The target was the C-type lectin domain of dog (Canis lupus familiaris) CD94, a natural killer cell antigen. Its site spanned several strands and the neighbouring loops, with aromatic, aliphatic, polar and charged side chains close together.

Target sequence: HQCNCYLFFDELKSWTESRDFCASQNSSLLHIQNRDELRFVSSSKYFYWIGVYYSKENGTWLWENGLALPQDLLQTIQTFDTKKCVIYSSSHSVLDVSCEDKSRFICK

Starting minibinder, 87 residues: MERFLKMSPEEAKRMMERVKERMREMGYSEDEVGMAEERGRLARKAERQFLKEGPNDPEARRRFERKIRVLRDNGEPLFELLEELLN

At the start, binder helix 3 lay against target loop residues Lys45, Tyr46, Phe47, Asp101 and Arg104, while helix 4 met the target strand from Ser93 to Asp96. Every structure and every effect on binding came from a computer prediction, and none was measured. Each design was made from, and compared with, the best one so far, called the parent.

## Design 1: Leu42

Swapping Leu42 to Met looked like a step backward in predicted binding. From helix 3, leucine had touched target Phe47 and Ile87, whereas methionine kept only Phe47. Binder Glu38 also lost its contacts with Phe47, although binder Asn74 gained a hydrogen bond to target Ser89. The branched leucine probably fitted this hydrophobic patch better than a flexible, linear chain.

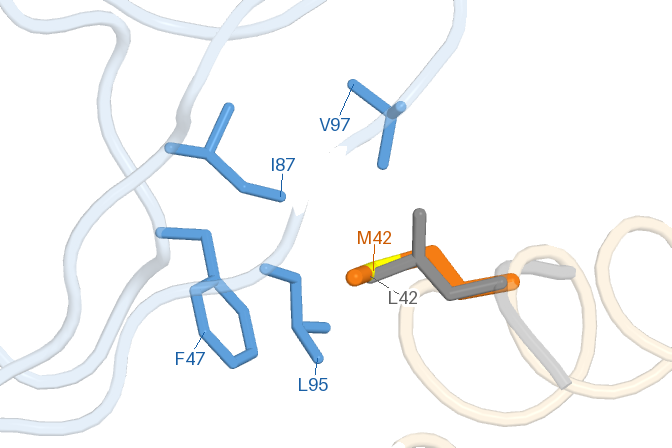
Leu42 to Met near target Phe47, Ile87, Leu95 and Val97, with the old side chain gray, the new one orange and target residues blue. Each close-up shows one of several predicted models, with close polar atoms joined by dashes; the text counts only contacts that most of the models share.

## Design 2: Glu38

The swap was Glu38 to Ile, and the modelled hold on the target loosened. This helix 3 glutamate had rested against target Tyr46 and Phe47, hydrogen-bonded to the Phe47 backbone and formed a salt bridge with target Arg104. Isoleucine, shorter and without a polar group, made no lasting contact. Binder Leu42 also slipped off target Ile87.

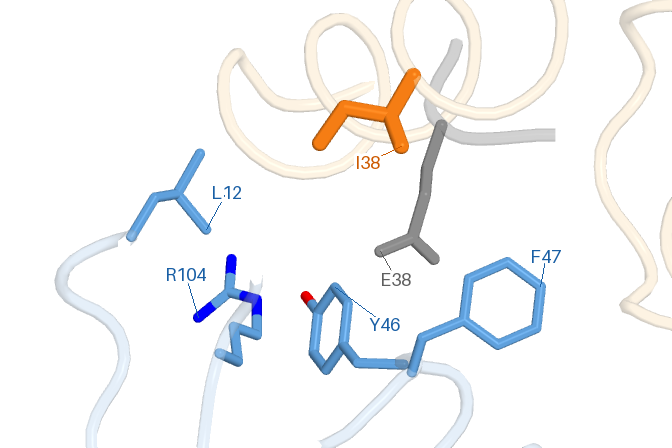
Glu38 to Ile, with target Leu12, Tyr46, Phe47 and Arg104.

## Design 3: Glu38, Arg63 and Val70

The binder with Glu38 to Arg, Arg63 to Gln and Val70 to Leu was predicted to fall far short of the parent. It could not be placed reliably on the target, so its contacts were unknown. On the parent's helix 4, Val70 had touched target Leu95 and Arg63 had no regular partner. Putting a positive charge opposite target Arg104 was a plausible cause, but the three swaps were not separated.

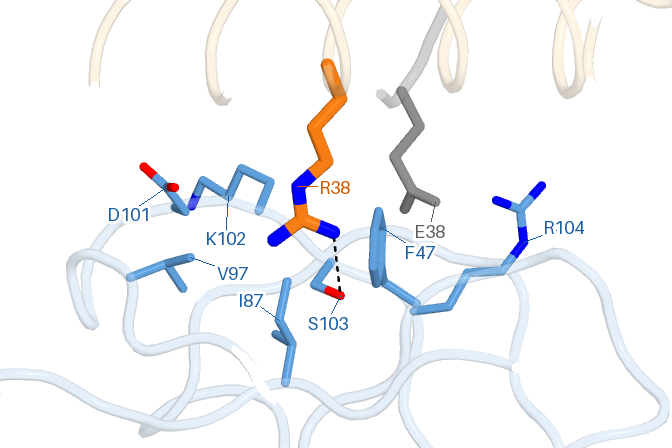
Glu38 to Arg, with target residues including Phe47, Asp101 and Arg104.

## Design 4: Glu30

Glu30 to Asp likely made the binder neither tighter nor looser than the parent, going by the prediction. Neither residue engaged the target steadily from this spot on helix 3, and the shorter side chain kept the same charge. The starting design remained the parent.

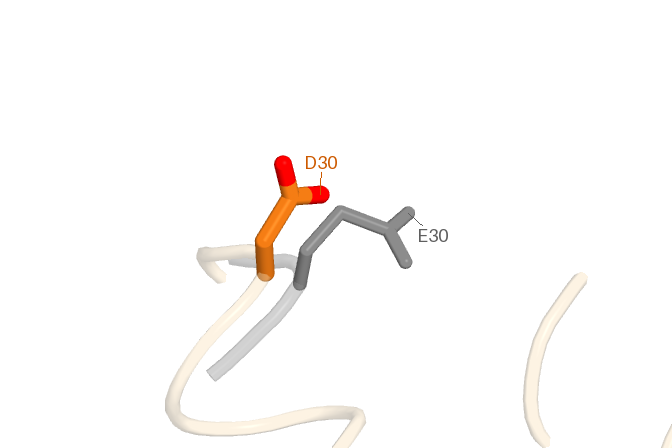
Glu30 to Asp, with no target residue near enough to draw.

## Design 5: Met35

Here Met35 to Glu raised predicted binding. Methionine on helix 3 had leaned against target Lys45 and Tyr46. Glutamate kept both contacts and added hydrogen bonds to target Ser44 and the Lys45 backbone. Its methylene groups apparently stood in for methionine's while its carboxylate suited the polar edge of the loop. This design became the parent.

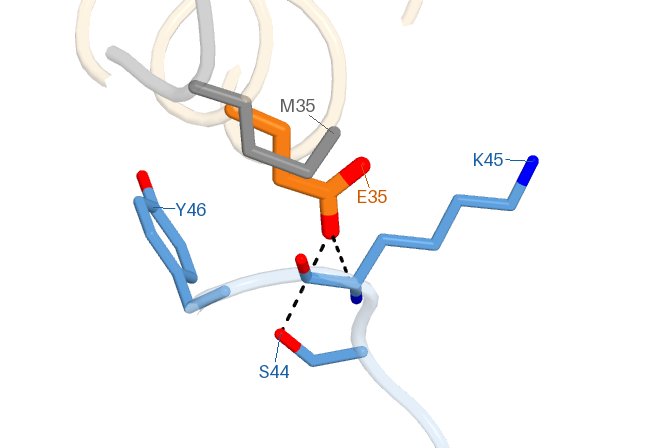
Met35 to Glu beside target Ser44, Lys45 and Tyr46.

## Design 6: Asp31, Arg39 and Lys45

The mutant combining binder swaps Asp31 to Glu, Arg39 to Phe and Lys45 to Ile looked like an improvement in computed binding. All three sat on helix 3. Asp31 had grazed target Tyr46, and Glu31 brushed Ser43 and Ser44 as well. Phe39 stayed against target Lys45 and Phe47 but lacked arginine's hydrogen bond to the Lys45 backbone. Ile45 still touched target Asp101, without the salt bridge.

Elsewhere, binder Leu71 left target Phe47, while binder Arg41 reached target Leu12 and hydrogen-bonded to the Lys102 backbone, despite nearing the positive Arg104. Those new contacts may have outweighed the lost ones, though no single swap could be credited. All three were carried forward.

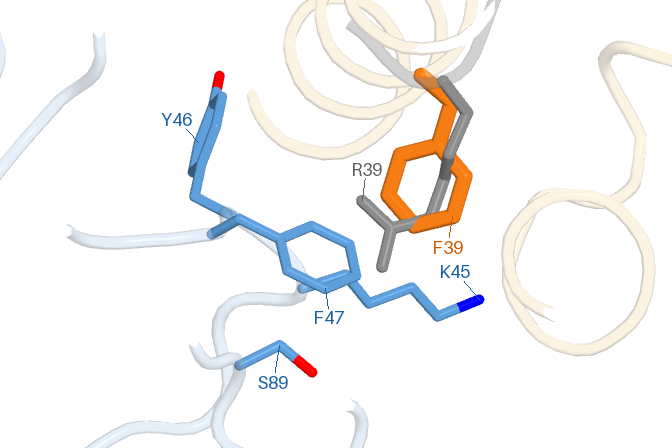
Arg39 to Phe, with target Lys45, Tyr46, Phe47 and Ser89.

## Design 7: Gly75

The swap was Gly75 to Asp, and the predicted hold tightened. Glycine, in the loop after helix 4, had made no steady contact, whereas aspartate lay against target Lys45. The opposite charges may have helped, although no salt bridge appeared.

The gain could also have come from neighbours settling: binder Glu38 and Asn74 picked up hydrogen bonds to the backbones of target Phe47 and Lys45, respectively, and binder Leu71 returned to Phe47. Binder Phe39 lost its target contacts. Asp75 was kept in the new parent.

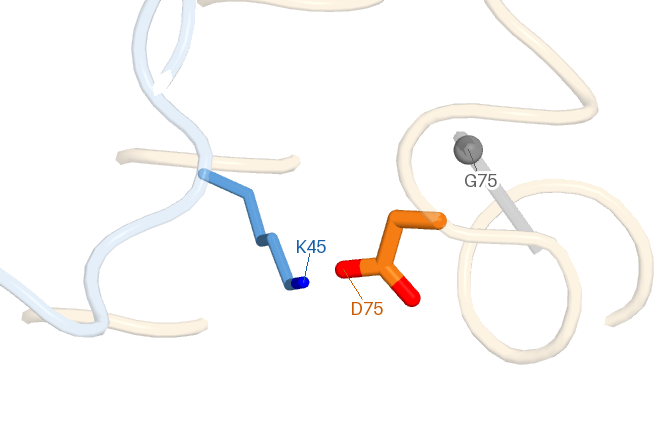
Gly75 to Asp next to target Lys45.

## Design 8: Glu35, Glu38 and Val70

The binder with Glu35 to Leu, Glu38 to Leu and Val70 to Pro underperformed the parent by a wide margin in the prediction. The leucines still touched the target loop, but the hydrogen bonds to its backbone and the salt bridge to target Arg104 were gone. Proline, which tends to disrupt helices, only skimmed target Phe47, Ser93 and Leu95. Binder Gln49 and Glu53 also lost target Lys84. Any of these changes could have contributed.

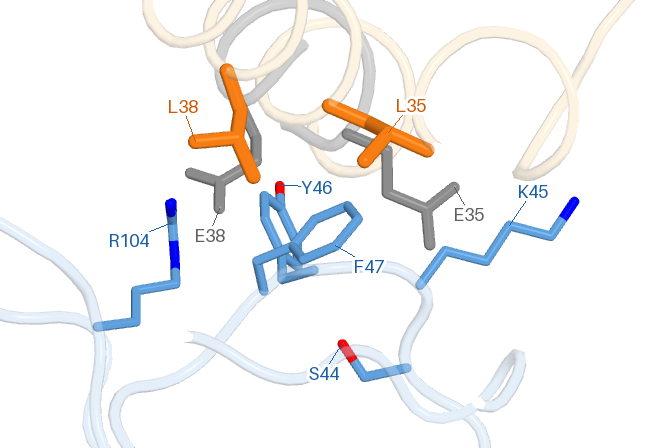
Glu38 to Leu and Glu35 to Leu, with target Ser44, Lys45, Tyr46, Phe47 and Arg104.

## Design 9: Asp75

Asp75 to Phe left expected binding about level with the parent. Phenylalanine kept the contact with target Lys45 and added Phe47, and the backbone of binder Glu76 gained a hydrogen bond to that lysine. The extra contacts brought no clear benefit, but the tie suggested that position 75 did not require a negative charge. Asp75 stayed.

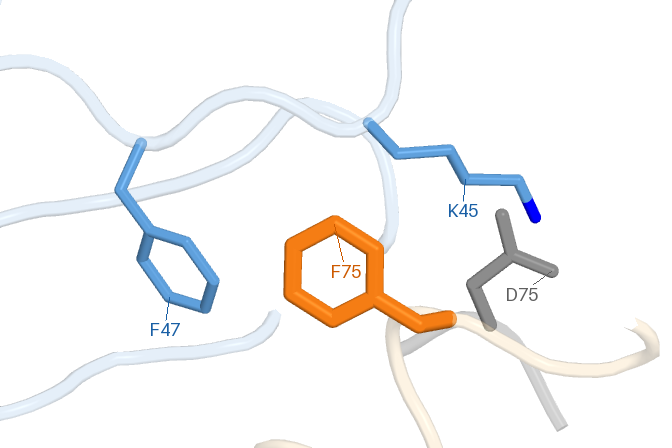
Asp75 to Phe beside target Lys45 and Phe47.

## Design 10: Glu38

Here Glu38 to Tyr sharply lowered computed binding. Tyrosine lay against target Tyr46 and Phe47 and even kept the hydrogen bond to the Phe47 backbone. What it lacked was the salt bridge to target Arg104. That pointed to the negative charge as important, though the ring's bulk may also have cost something.

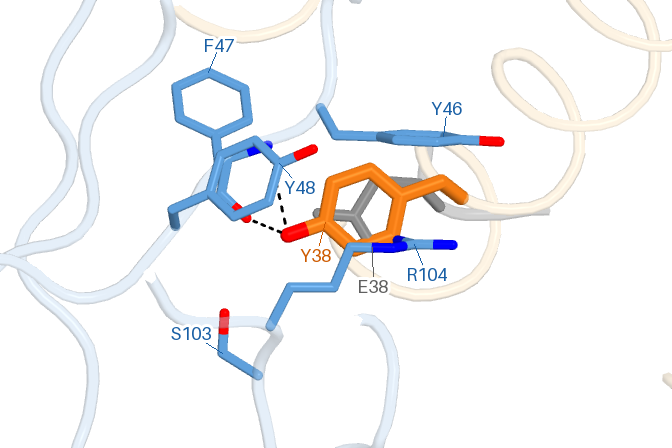
Glu38 to Tyr among target Tyr46, Phe47, Tyr48, Ser103 and Arg104.

## Design 11: Val70

The Val70 to Leu mutant looked like a step backward in modelled binding. Valine had sat against both Ser93 and Leu95 on the target strand, and leucine touched only Leu95. Both side chains were hydrophobic, so shape was the likelier explanation, with compact valine fitting better between helix 4 and the strand.

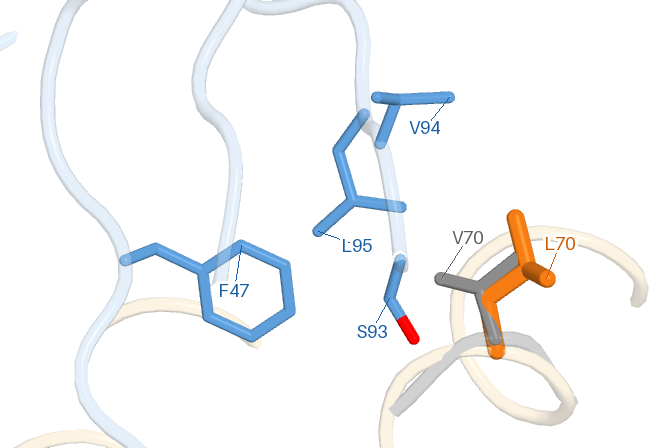
Val70 to Leu, with target Phe47, Ser93, Val94 and Leu95.

## Design 12: Glu31, Glu35 and Leu42

The swaps were Glu31 to Arg, Glu35 to Asp and Leu42 to Gly, and the predicted hold became far looser. No dependable arrangement of the complex emerged. Glu31 had bonded to target Tyr46 through backbone, so the effect of reversing its charge was unclear. Aspartate may have been too short to reach the target Lys45 backbone. Glycine removed the side chain covering target Phe47 and Ile87 and may have weakened helix 3. The loss could not be assigned to one swap.

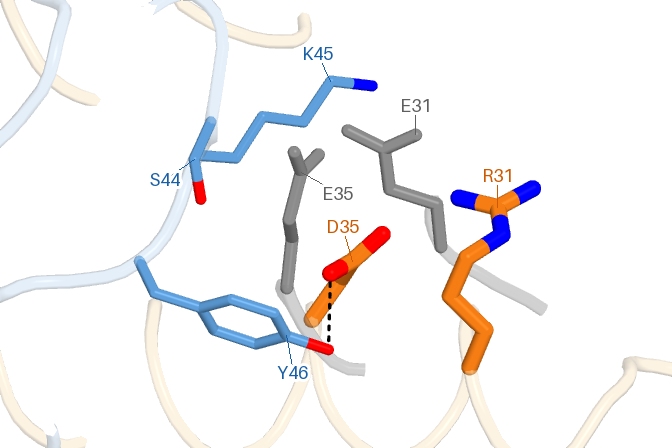
Glu35 to Asp and Glu31 to Arg, with target Ser44, Lys45 and Tyr46.

## Design 13: Glu38

The binder with Glu38 to Leu was computed to bind much more weakly than the parent. Its position on the target was too uncertain for contacts to be read. Leucine had no group to replace glutamate's bonds to target Arg104 and the Phe47 backbone. This swap, also part of design 8, was therefore enough for a large loss by itself.

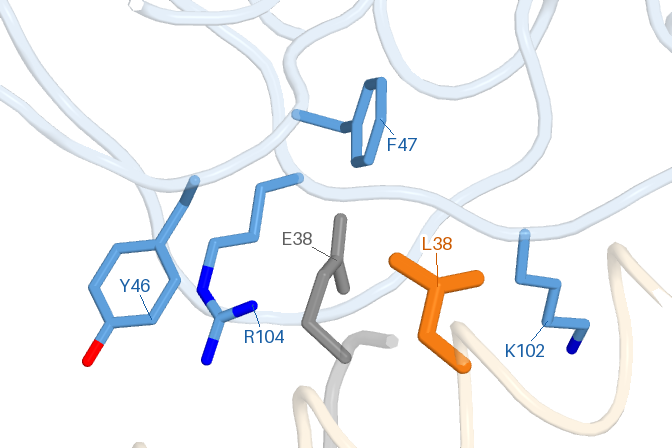
Glu38 to Leu near target Tyr46, Phe47, Lys102 and Arg104.

## Design 14: Val70, Asn74 and Asp75

Val70 to Trp, Asn74 to Tyr and Asp75 to Glu together made a far looser binder in the prediction. The modelled complex was unreliable, leaving only the parent's contacts as a guide. There, Asn74 on helix 4 had touched target Phe47 and hydrogen-bonded to Ser89, Ser91, Ser93 and the Lys45 backbone. Two large rings probably could not fit where valine and a small amide had sat, though the longer acid at position 75 was not ruled out.

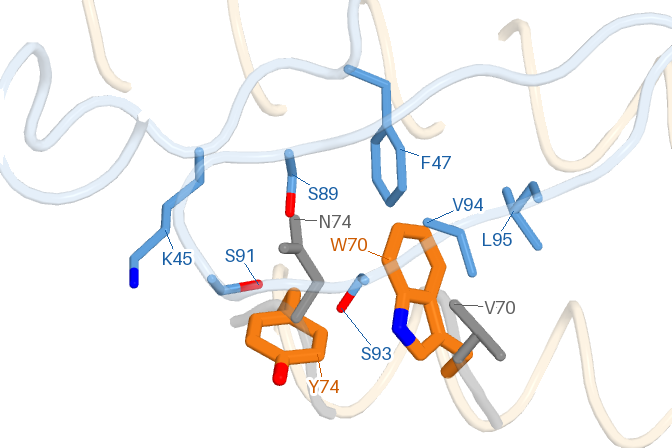
Asn74 to Tyr and Val70 to Trp, laid onto the parent's pose, with target residues including Phe47, Ser89, Ser91, Ser93 and Leu95.

## Design 15: Arg41

Here Arg41 to Lys greatly lowered predicted binding. The variant found no trustworthy placement. Arginine on helix 3 had touched target Leu12 and hydrogen-bonded to the Lys102 backbone. Since lysine kept the charge, the loss more likely reflected arginine's longer reach and its flat guanidinium group, which can donate hydrogen bonds in several directions.

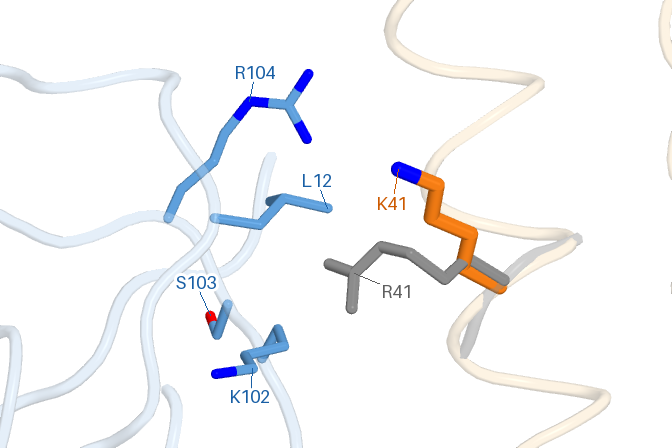
Arg41 to Lys, laid onto the parent's pose, with target Leu12, Lys102, Ser103 and Arg104.

## Design 16: Ile45

The Ile45 to Met mutant looked like a wash in computed binding. Both side chains rested against target Val97 and Asp101, so this position seemed less particular about branching than position 42 had been. The parent kept Ile45.

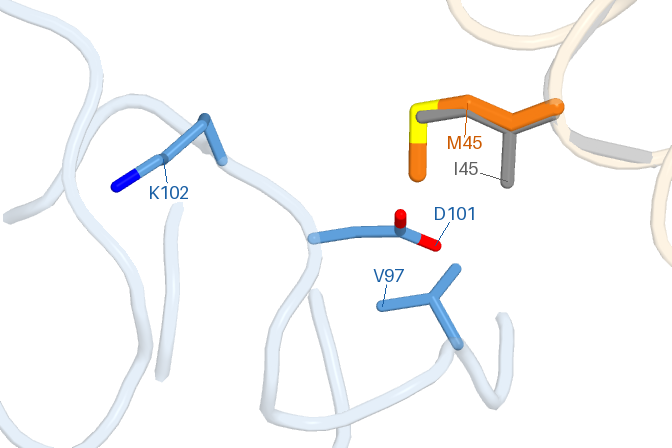
Ile45 to Met beside target Val97, Asp101 and Lys102.

## Design 17: Pro9

The swap was Pro9 to Glu, and the modelled hold hardly changed. The position lay on helix 2, where neither residue had a lasting target contact, which probably explained why the added charge made little difference. The swap was not kept.

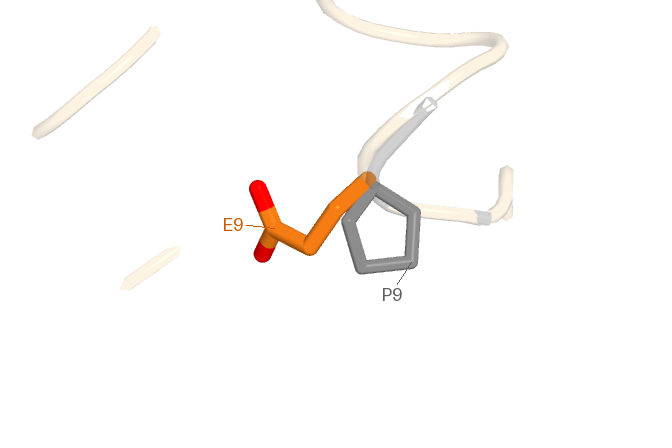
Pro9 to Glu, with no target residue close enough to show.

## Design 18: Glu35

The binder with Glu35 to Met was predicted to fall far below the parent. It could not be positioned with confidence. Restoring methionine removed the carboxylate that had bonded to the target Lys45 backbone, and the direction agreed with design 5. The contacts did not explain the size of the drop, since the starting design had formed an interface with Met35.

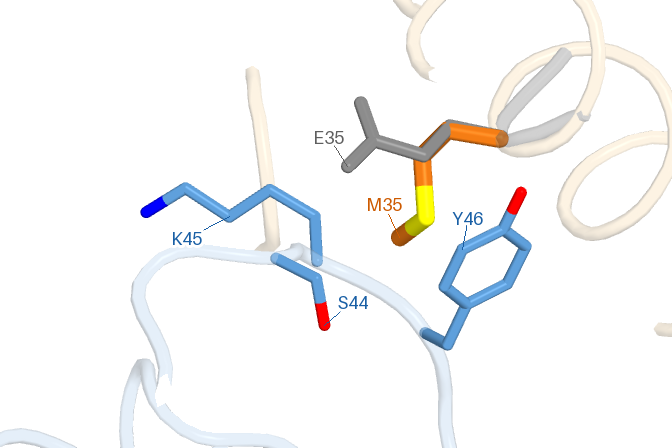
Glu35 to Met, laid onto the parent's pose, with target Ser44, Lys45 and Tyr46.

## The final design

Design 7 was the best overall, with a confidently modelled interface and far better predicted binding than the start. It carried Asp31 to Glu, Met35 to Glu, Arg39 to Phe, Lys45 to Ile and Gly75 to Asp.

Final sequence: MERFLKMSPEEAKRMMERVKERMREMGYSEEEVGEAEEFGRLARIAERQFLKEGPNDPEARRRFERKIRVLRDNDEPLFELLEELLN

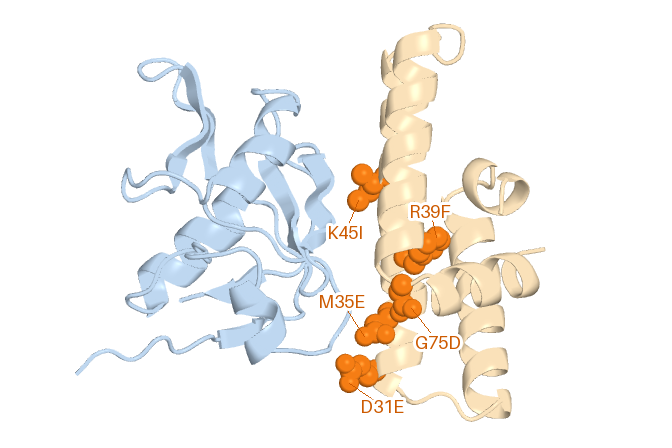
The whole final complex, with the target pale blue, the binder pale orange and the side chains that differ from the start as orange spheres.

On binder helix 3, the predictions favored long polar side chains that reached the target's loop backbone: glutamate at 35 for Lys45, glutamate at 38 for Phe47 and a salt bridge to Arg104, and arginine at 41 for Lys102. Beside them, they favored leucine at 42 over target Phe47 and Ile87.

On helix 4, they favored compact valine at 70 against target Ser93 and Leu95. Binder Asn74 bonded to the target's serines, but was never swapped alone. Binder Leu71 covered target Phe47 and Leu95, and binder Arg48, Glu53 and Lys67 formed salt bridges with target Asp101, Lys84 and Asp96, respectively, though these positions went untested. There was latitude at binder position 75, where aspartate improved on glycine and phenylalanine did about as well, and at 45, which accepted isoleucine or methionine.

The predictions argued against hydrophobic or aromatic replacements for Glu38, methionine at 35 or 42, leucine at 70 and lysine at 41. At these positions they favored a particular reach, shape and bonding group, and keeping only the charge or the hydrophobicity was not enough.